User: The target is a peptidase S8/S53 domain-containing protein from Bacillota.

Target sequence: MKNKVKAVLMDTGVDKNHEYLKDNIIGGMSFSCDDEYITADDNYEDKNGHGTSCASVIKREFKDVEIFAVKVLDEKGRTNIQILEEALKYFLDKNFRLINLSLSVIENEEVEDLYGICGKLKEKGKIIVCSLANGFEKSYPASFDNVIGVKGFILEDENSFWYSKDKDIQCIMDNNPYMNCKPDNSYSLFRKYNSAFCIQERE

Starting minibinder sequence: MEIYEVPSEYVEEIVDALADFLEGEDEEFSLEDIFIRRFMAASLERFADEHDPDSDDVVYIILDVEPDQYGLQIIRR

Here is the predicted structure of the unmutated complex.
Amino acid sequence: MKNKVKAVLMDTGVDKNHEYLKDNIIGGMSFSCDDEYITADDNYEDKNGHGTSCASVIKREFKDVEIFAVKVLDEKGRTNIQILEEALKYFLDKNFRLINLSLSVIENEEVEDLYGICGKLKEKGKIIVCSLANGFEKSYPASFDNVIGVKGFILEDENSFWYSKDKDIQCIMDNNPYMNCKPDNSYSLFRKYNSAFCIQERE
Amino acid sequence: MEIYEVPSEYVEEIVDALADFLEGEDEEFSLEDIFIRRFMAASLERFADEHDPDSDDVVYIILDVEPDQYGLQIIRR
């Protein structure tokens, strides 16, 4: 029997009770900054909607996906590089092969630490998929050579897809509006260019 | 690059064959190759599930498949 795809979704959280998603959410947690300290707890409620929408995009491609939601964005969609670093380090020892980051940070003085963490995750056989910040040529971790960076365009065909390992941003995907999930079991049109990629069981 | 010209009634059959090809194993595939190929297969299967087999449309599936370089387009006419 084919193993289900398991993905970490690092975003604003997820509405675990959404009728479309409830059978796909296997758990979650959050990372936030309290003054100087990064703290984690088990609350992954999505008060923004972005994370719930991204989860629906992932499910549209992989109907049986198991999503572990990691809230790293606050209710206004904000984060910092230290939160991302701690969240990513947490998963070095966890049994998840796919990490989706529909987010990026634009500038940072300590880009090398984030790069190193992404490298260690790749060495452990994990795939990080990360969206490029809209309107920027570089944002992190999308622009690292050890993650799959994704940028989107409005294309004539929603199934259009291009990938090349040798590009600065490896993946180009359609970013047309489509119906997506929101908290409270509602739907809206949403334009998004992030994607979730899943790794089949090796064997 | 391969171009498949597929009448709507045959889309499911052709997509099944293409998905099986994409998900075929090769010891020389990197982790990224395996992931991207599975994603392409999933996208094709989603298209086939959503497509009306009774439509008069002809579907063009344009597939570029090489290690480290992949492309998918689907055009209905």

All structures here are computed models, and the binding outcomes are predicted from them rather than measured.

What happens in the first trial, with the binder mutations F35W and A42G?

Reply: Predicted affinity decreases sharply, so the starting design remains the parent. In the binder's second helix, Phe35 nestles among hydrophobic target residues including Ile127, Val129, Ile148 and Phe197, while Ala42 rests on target Phe62. The variant cannot be placed reliably. Tryptophan may be too bulky, and glycine may loosen the helix, but their effects cannot be separated.

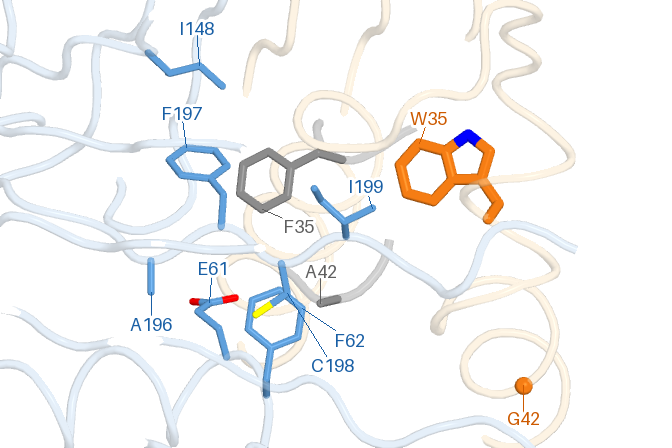
F35W and A42G are overlaid on the parent's pose, with old side chains in gray, new ones in orange, and target residues including Phe62, Ile148 and Phe197 in blue. In every panel, a dashed line is a polar contact in that particular model; some don't hold up in repeat predictions, and the text doesn't count them.

User: What about R38G with Q69E?

Reply: The pair is expected to hurt and is dropped. Binder Arg38 lies against target Gln200, whereas glycine only grazes target Arg202. On the binder's third strand, Glu69 gains a hydrogen bond to target Ser164 but sits near the negative target Asp166. Lost packing or charge repulsion could be responsible.

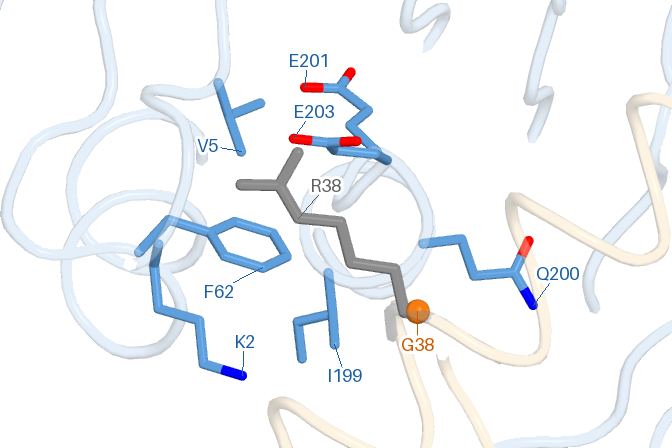
R38G is shown with target Lys2, Phe62 and Gln200.

User: How does D68A fare?

Reply: It is predicted to boost binding, and this variant becomes the parent. In a binder loop, both Asp68 and Ala68 touch target Lys165 and form a backbone hydrogen bond with it. The carboxylate seems dispensable, though the contacts do not explain the gain.

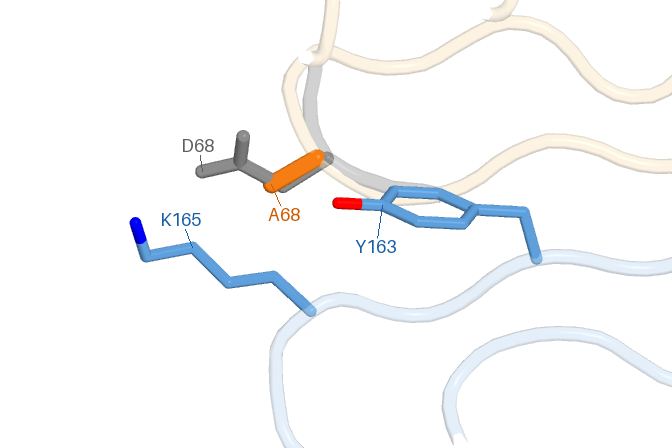
D68A appears beside target Tyr163 and Lys165.

User: What does A42L do?

Reply: The calculation disfavors it, so Ala42 stays. Leucine still meets target Phe62, but binder Arg38, Ser43 and Glu45 lose polar contacts with target Asn3, Glu61 and Lys2, respectively. The larger side chain may nudge the helix away from these partners.

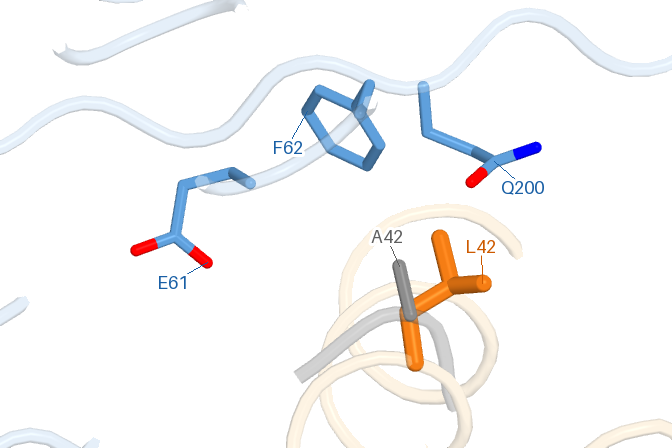
A42L is drawn with target Glu61, Phe62 and Gln200.

User: And S43R?

Reply: Predicted affinity increases, and Arg43 joins Ala68 in the parent. On the binder's second helix, Ser43 hydrogen-bonds to target Glu61. Arginine forms salt bridges with target Glu61 and Asp174, plus hydrogen bonds to the backbone of target Asn159 and Ser160. Its reach and positive charge appear well suited to this acidic patch.

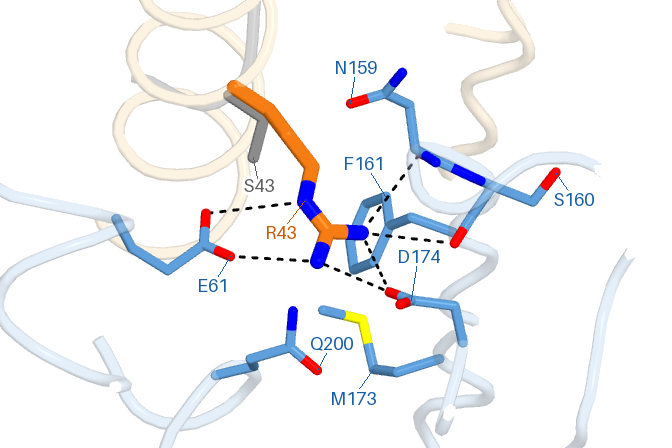
S43R is shown among target Glu61, Asn159, Ser160 and Asp174.

User: What is the outcome for A42W?

Reply: It is predicted to destabilize the complex greatly, and the parent is kept. Binder Trp42 lies against target Glu61 instead of Phe62, and binder Arg38 loses its hydrogen bond to the backbone of target Asn3. As with leucine, the likely problem is too little room.

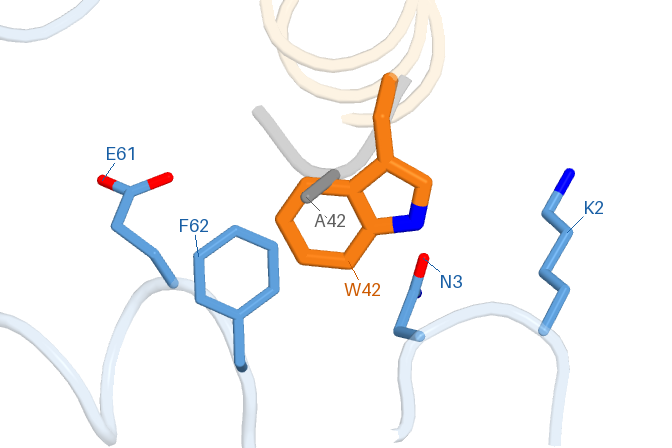
A42W appears with target Asn3, Glu61 and Phe62.

User: How do G71V and L72W do together?

Reply: They are strongly disfavored, and neither is kept. In the parent's third strand, Gly71 brushes target Phe161 and Trp162, while Leu72 meets target Phe161 through both packing and backbone hydrogen bonding. No dependable binding arrangement emerges for the variant. Added bulk at either position could disrupt the pairing of binder and target strands.

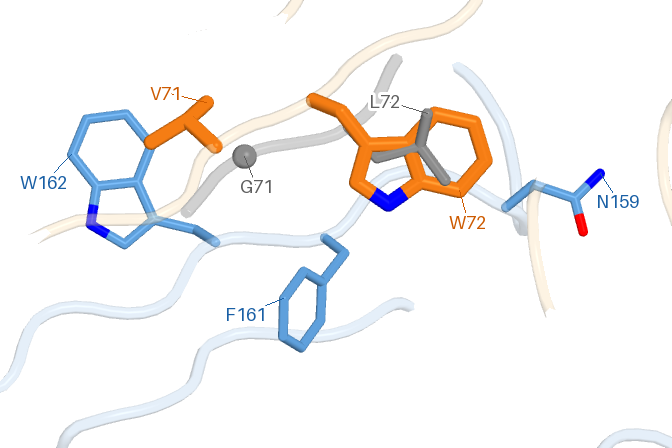
G71V and L72W are drawn with target Asn159, Phe161 and Trp162.

User: What about I36T with E45A?

Reply: Predicted affinity decreases steeply, so the parent stands. Binder Ile36 sits against target Phe161 and Tyr163, while Glu45, further along the same helix, has no lasting partner. The variant's placement is uncertain. A smaller, polar threonine may suit those aromatic rings poorly, although this trial does not isolate it.

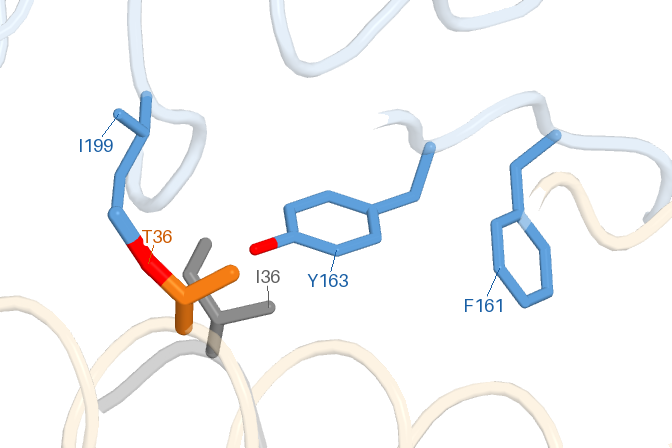
I36T is shown near target Phe161, Tyr163 and Ile199.

User: What does V58I do?

Reply: This mutation is predicted to diminish binding, leaving the parent as it is. Position 58 is in the binder's second strand, where neither valine nor isoleucine keeps contact with the target. Binder Glu32 stops touching target Ile127, but the contacts offer no direct explanation.

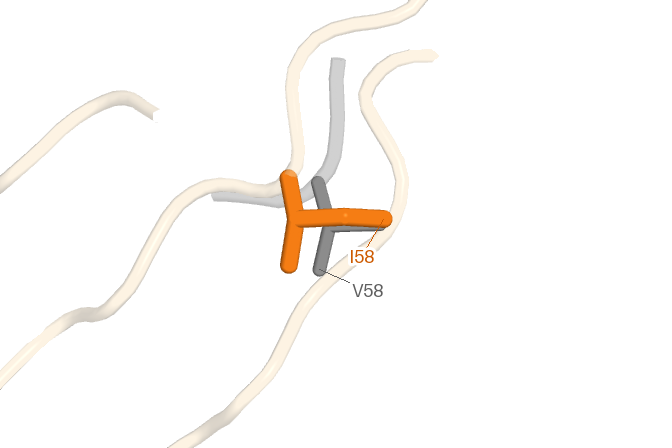
V58I is shown with no target residue close enough to draw.

User: How does R43Y compare with the parent?

Reply: It is expected to hurt badly, so Arg43 stays. Tyrosine touches target Asn159 and Met173 and hydrogen-bonds to target Asp174, but gives up arginine's salt bridges and bonds to the target backbone. This suggests that the site rewards charge and hydrogen bonding more than size alone.

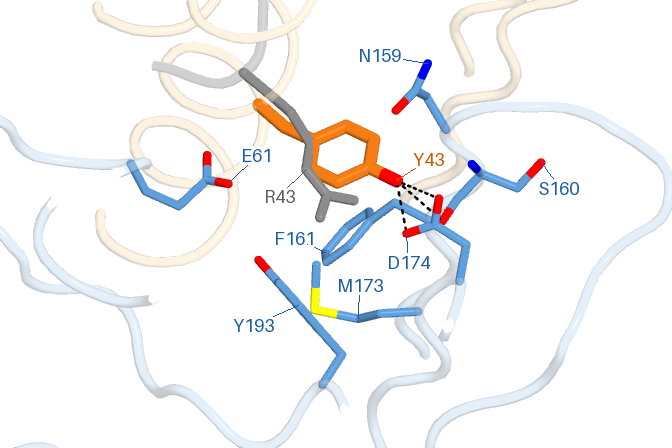
R43Y appears among target Glu61, Asn159, Met173 and Asp174.

User: And E23L with L72A?

Reply: The calculation strongly disfavors the pair, which is set aside. Glu23, in the binder's first helix, touches target Lys2, while leucine finds no stable partner. Binder Ala72 keeps the backbone hydrogen bond to target Phe161 but loses Leu72's packing against it. Either loss could matter, and new contacts from binder Phe47 and Ile74 apparently do not compensate.

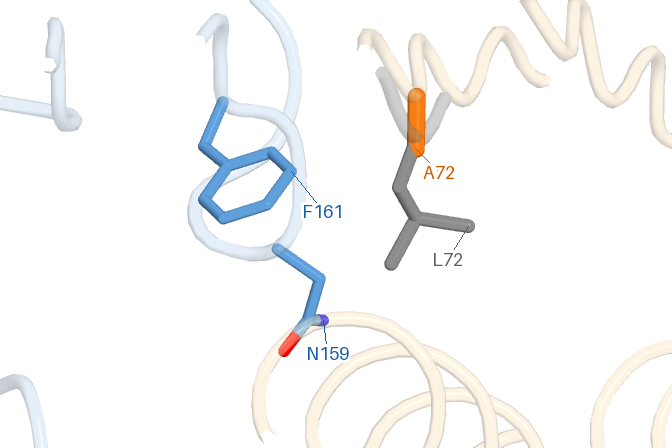
L72A is drawn beside target Asn159 and Phe161.

User: What happens with M40Y and A42Y?

Reply: Together they are predicted to diminish binding severely, and the parent is unchanged. Binder Met40 and Ala42 rest on target Phe161 and Phe62, respectively, but with the tyrosines the model settles on no convincing complex. Crowding at 42 would fit the leucine and tryptophan trials, while the part played by M40Y is unknown.

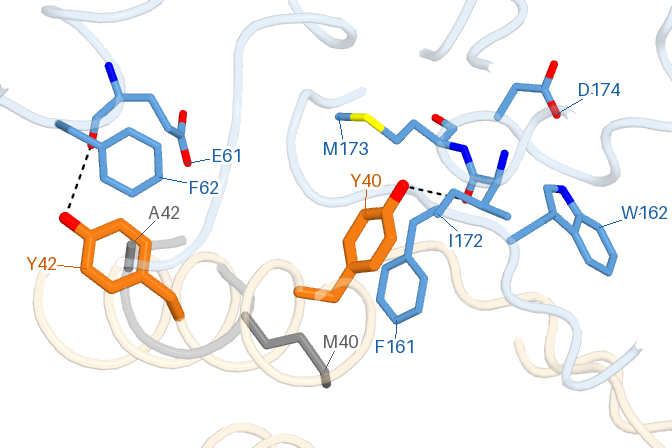
M40Y and A42Y are shown with target Glu61, Phe62, Phe161 and Met173.

User: What about F35R with R43S?

Reply: Predicted affinity decreases greatly, so neither is carried forward. The variant has no trustworthy position on the target. Binder Arg35 would bring a charge into the hydrophobic patch that Phe35 occupies, and Ser43 cannot make Arg43's salt bridges to target Glu61 and Asp174. Both plausibly contribute.

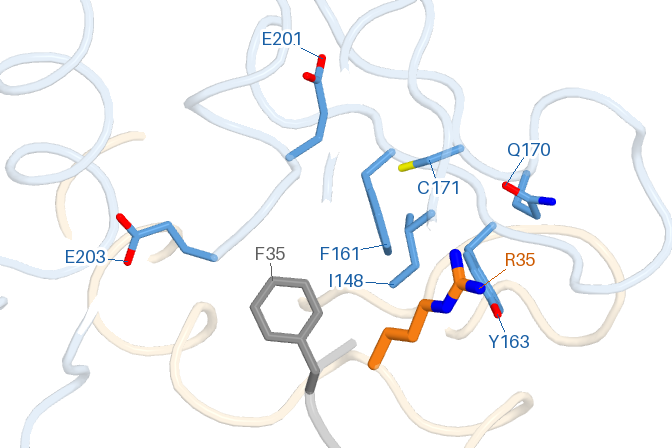
F35R is overlaid on the parent's pose near target Ile148, Phe161 and Tyr163.

User: How does R38F fare?

Reply: It is predicted to destabilize the complex severely, and Arg38 stays. That binder arginine donates a hydrogen bond to the backbone of target Asn3, which a phenyl ring cannot do. This may explain the result, though the variant's modeled placement is too uncertain to show new contacts.

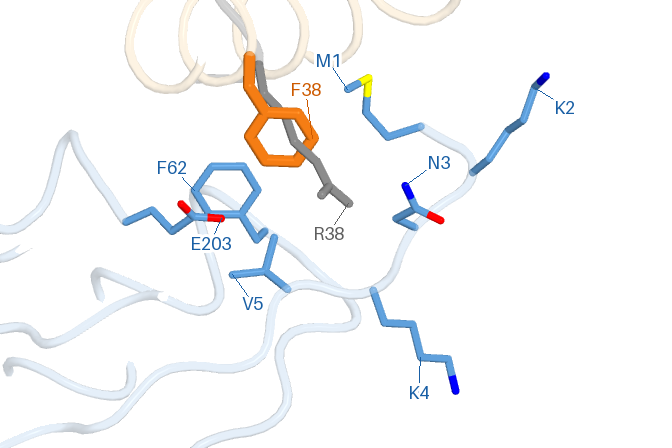
R38F appears with target Lys2, Asn3 and Phe62.

User: What do R46M and L72K do?

Reply: They are expected to hurt a great deal and are dropped. Binder Arg46 forms a salt bridge with target Glu61 and a hydrogen bond with target Asn159, which methionine is ill equipped to replace. Binder Lys72 would put a charge where leucine meets target Phe161. No reliable complex is modeled, and either mutation could be at fault.

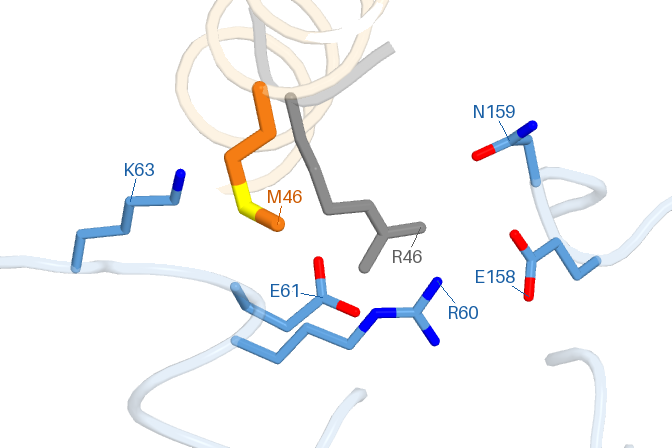
R46M is overlaid on the parent's pose beside target Arg60, Glu61 and Asn159.

User: And F39T?

Reply: A large decrease in affinity is predicted, so the parent keeps Phe39. From the binder's second helix, this ring spans target Glu61, Phe62, Phe161 and Met173. Threonine reaches only Phe161, probably leaving a largely hydrophobic space unfilled.

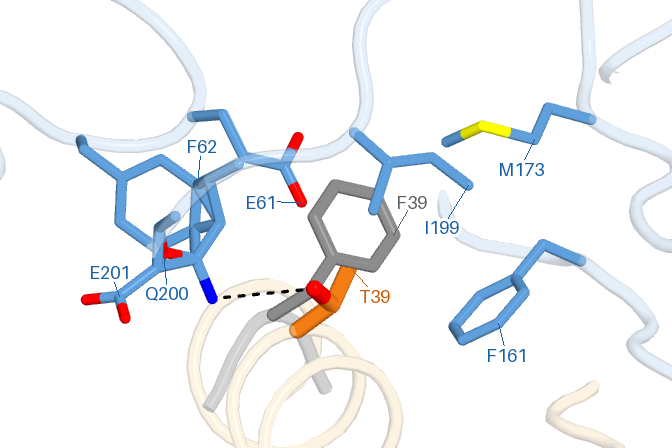
F39T is drawn among target Glu61, Phe62, Phe161 and Met173.

User: What is the outcome for E45Y?

Reply: It is disfavored by the calculation and is not kept. Binder Tyr45 leans on target Lys2, whereas Glu45 has no persistent contact in this parent. Glutamate does pair with that lysine in some other models, so losing the negative charge may outweigh the added packing.

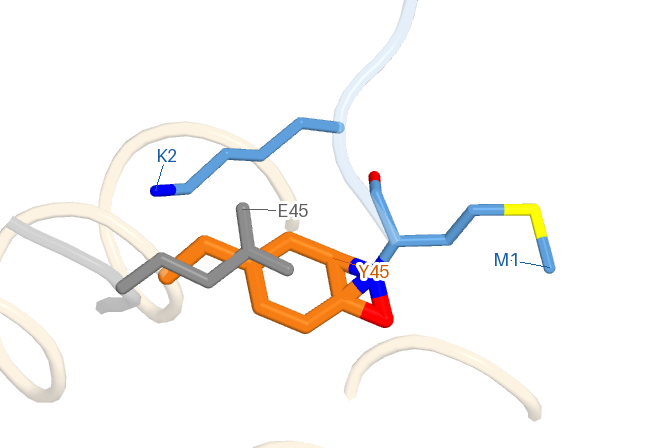
E45Y is shown beside target Met1 and Lys2.

User: How do V58I and A68G do together?

Reply: They are predicted to stabilize the complex, and the variant becomes the parent. Binder Ile58 stays clear of the target. Binder Gly68 gives up packing against target Lys165 but keeps their backbone hydrogen bond, and binder Gln69 gains a hydrogen bond to target Ser164. Since V58I alone is disfavored, glycine is the likelier source of the gain, perhaps by letting the loop relax, though the mutations may depend on each other.

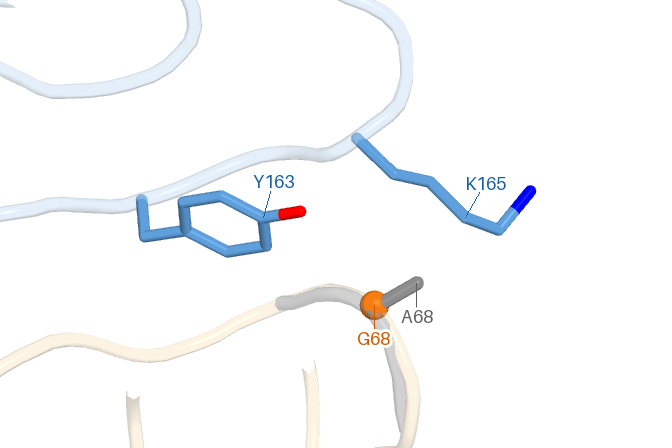
A68G appears with target Tyr163 and Lys165.

User: Which design ranks best overall?

Reply: The one carrying S43R, V58I and D68G, whose predicted binding is far better than that of the start. Its interface is modeled with confidence.

Final sequence: MEIYEVPSEYVEEIVDALADFLEGEDEEFSLEDIFIRRFMAARLERFADEHDPDSDDIVYIILDVEPGQYGLQIIRR

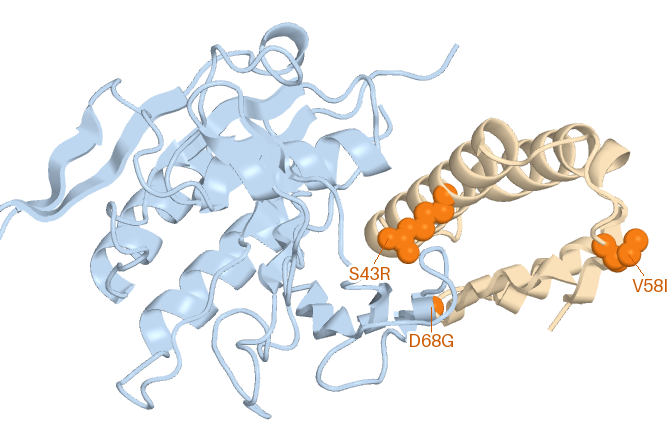
The whole final complex is shown with the target in pale blue, the binder in pale orange, and side chains that differ from the start as orange spheres.

User: What does this target want from a binder?

Reply: The predictions favor a helix with a hydrophobic face. Binder Phe35 covers the patch around target Val129 and Ile148, while binder Ile36, Phe39 and Met40 gather around target Phe161. The case for a large hydrophobic side chain is clearest at 39, since the others change only in pairs. Binder position 42 does best as a small alanine against target Phe62.

Around that face, the calculation favors binder Arg43 for target Glu61 and Asp174, and binder Arg38 for target Asn3 and Gln200. The best design also keeps Arg46, which pairs with target Glu61. Its third strand forms backbone bonds from Tyr70 and Leu72 to target Tyr163 and Phe161, with leucine adding packing, and a small, uncharged residue is favored just before it at 68.

The predictions argue against bulk at binder position 42, shrinking Phe39, replacing Arg38 or Arg43, and tyrosine in place of Glu45. Less directly, the paired trials warn against charge or extra bulk at 35 and 72.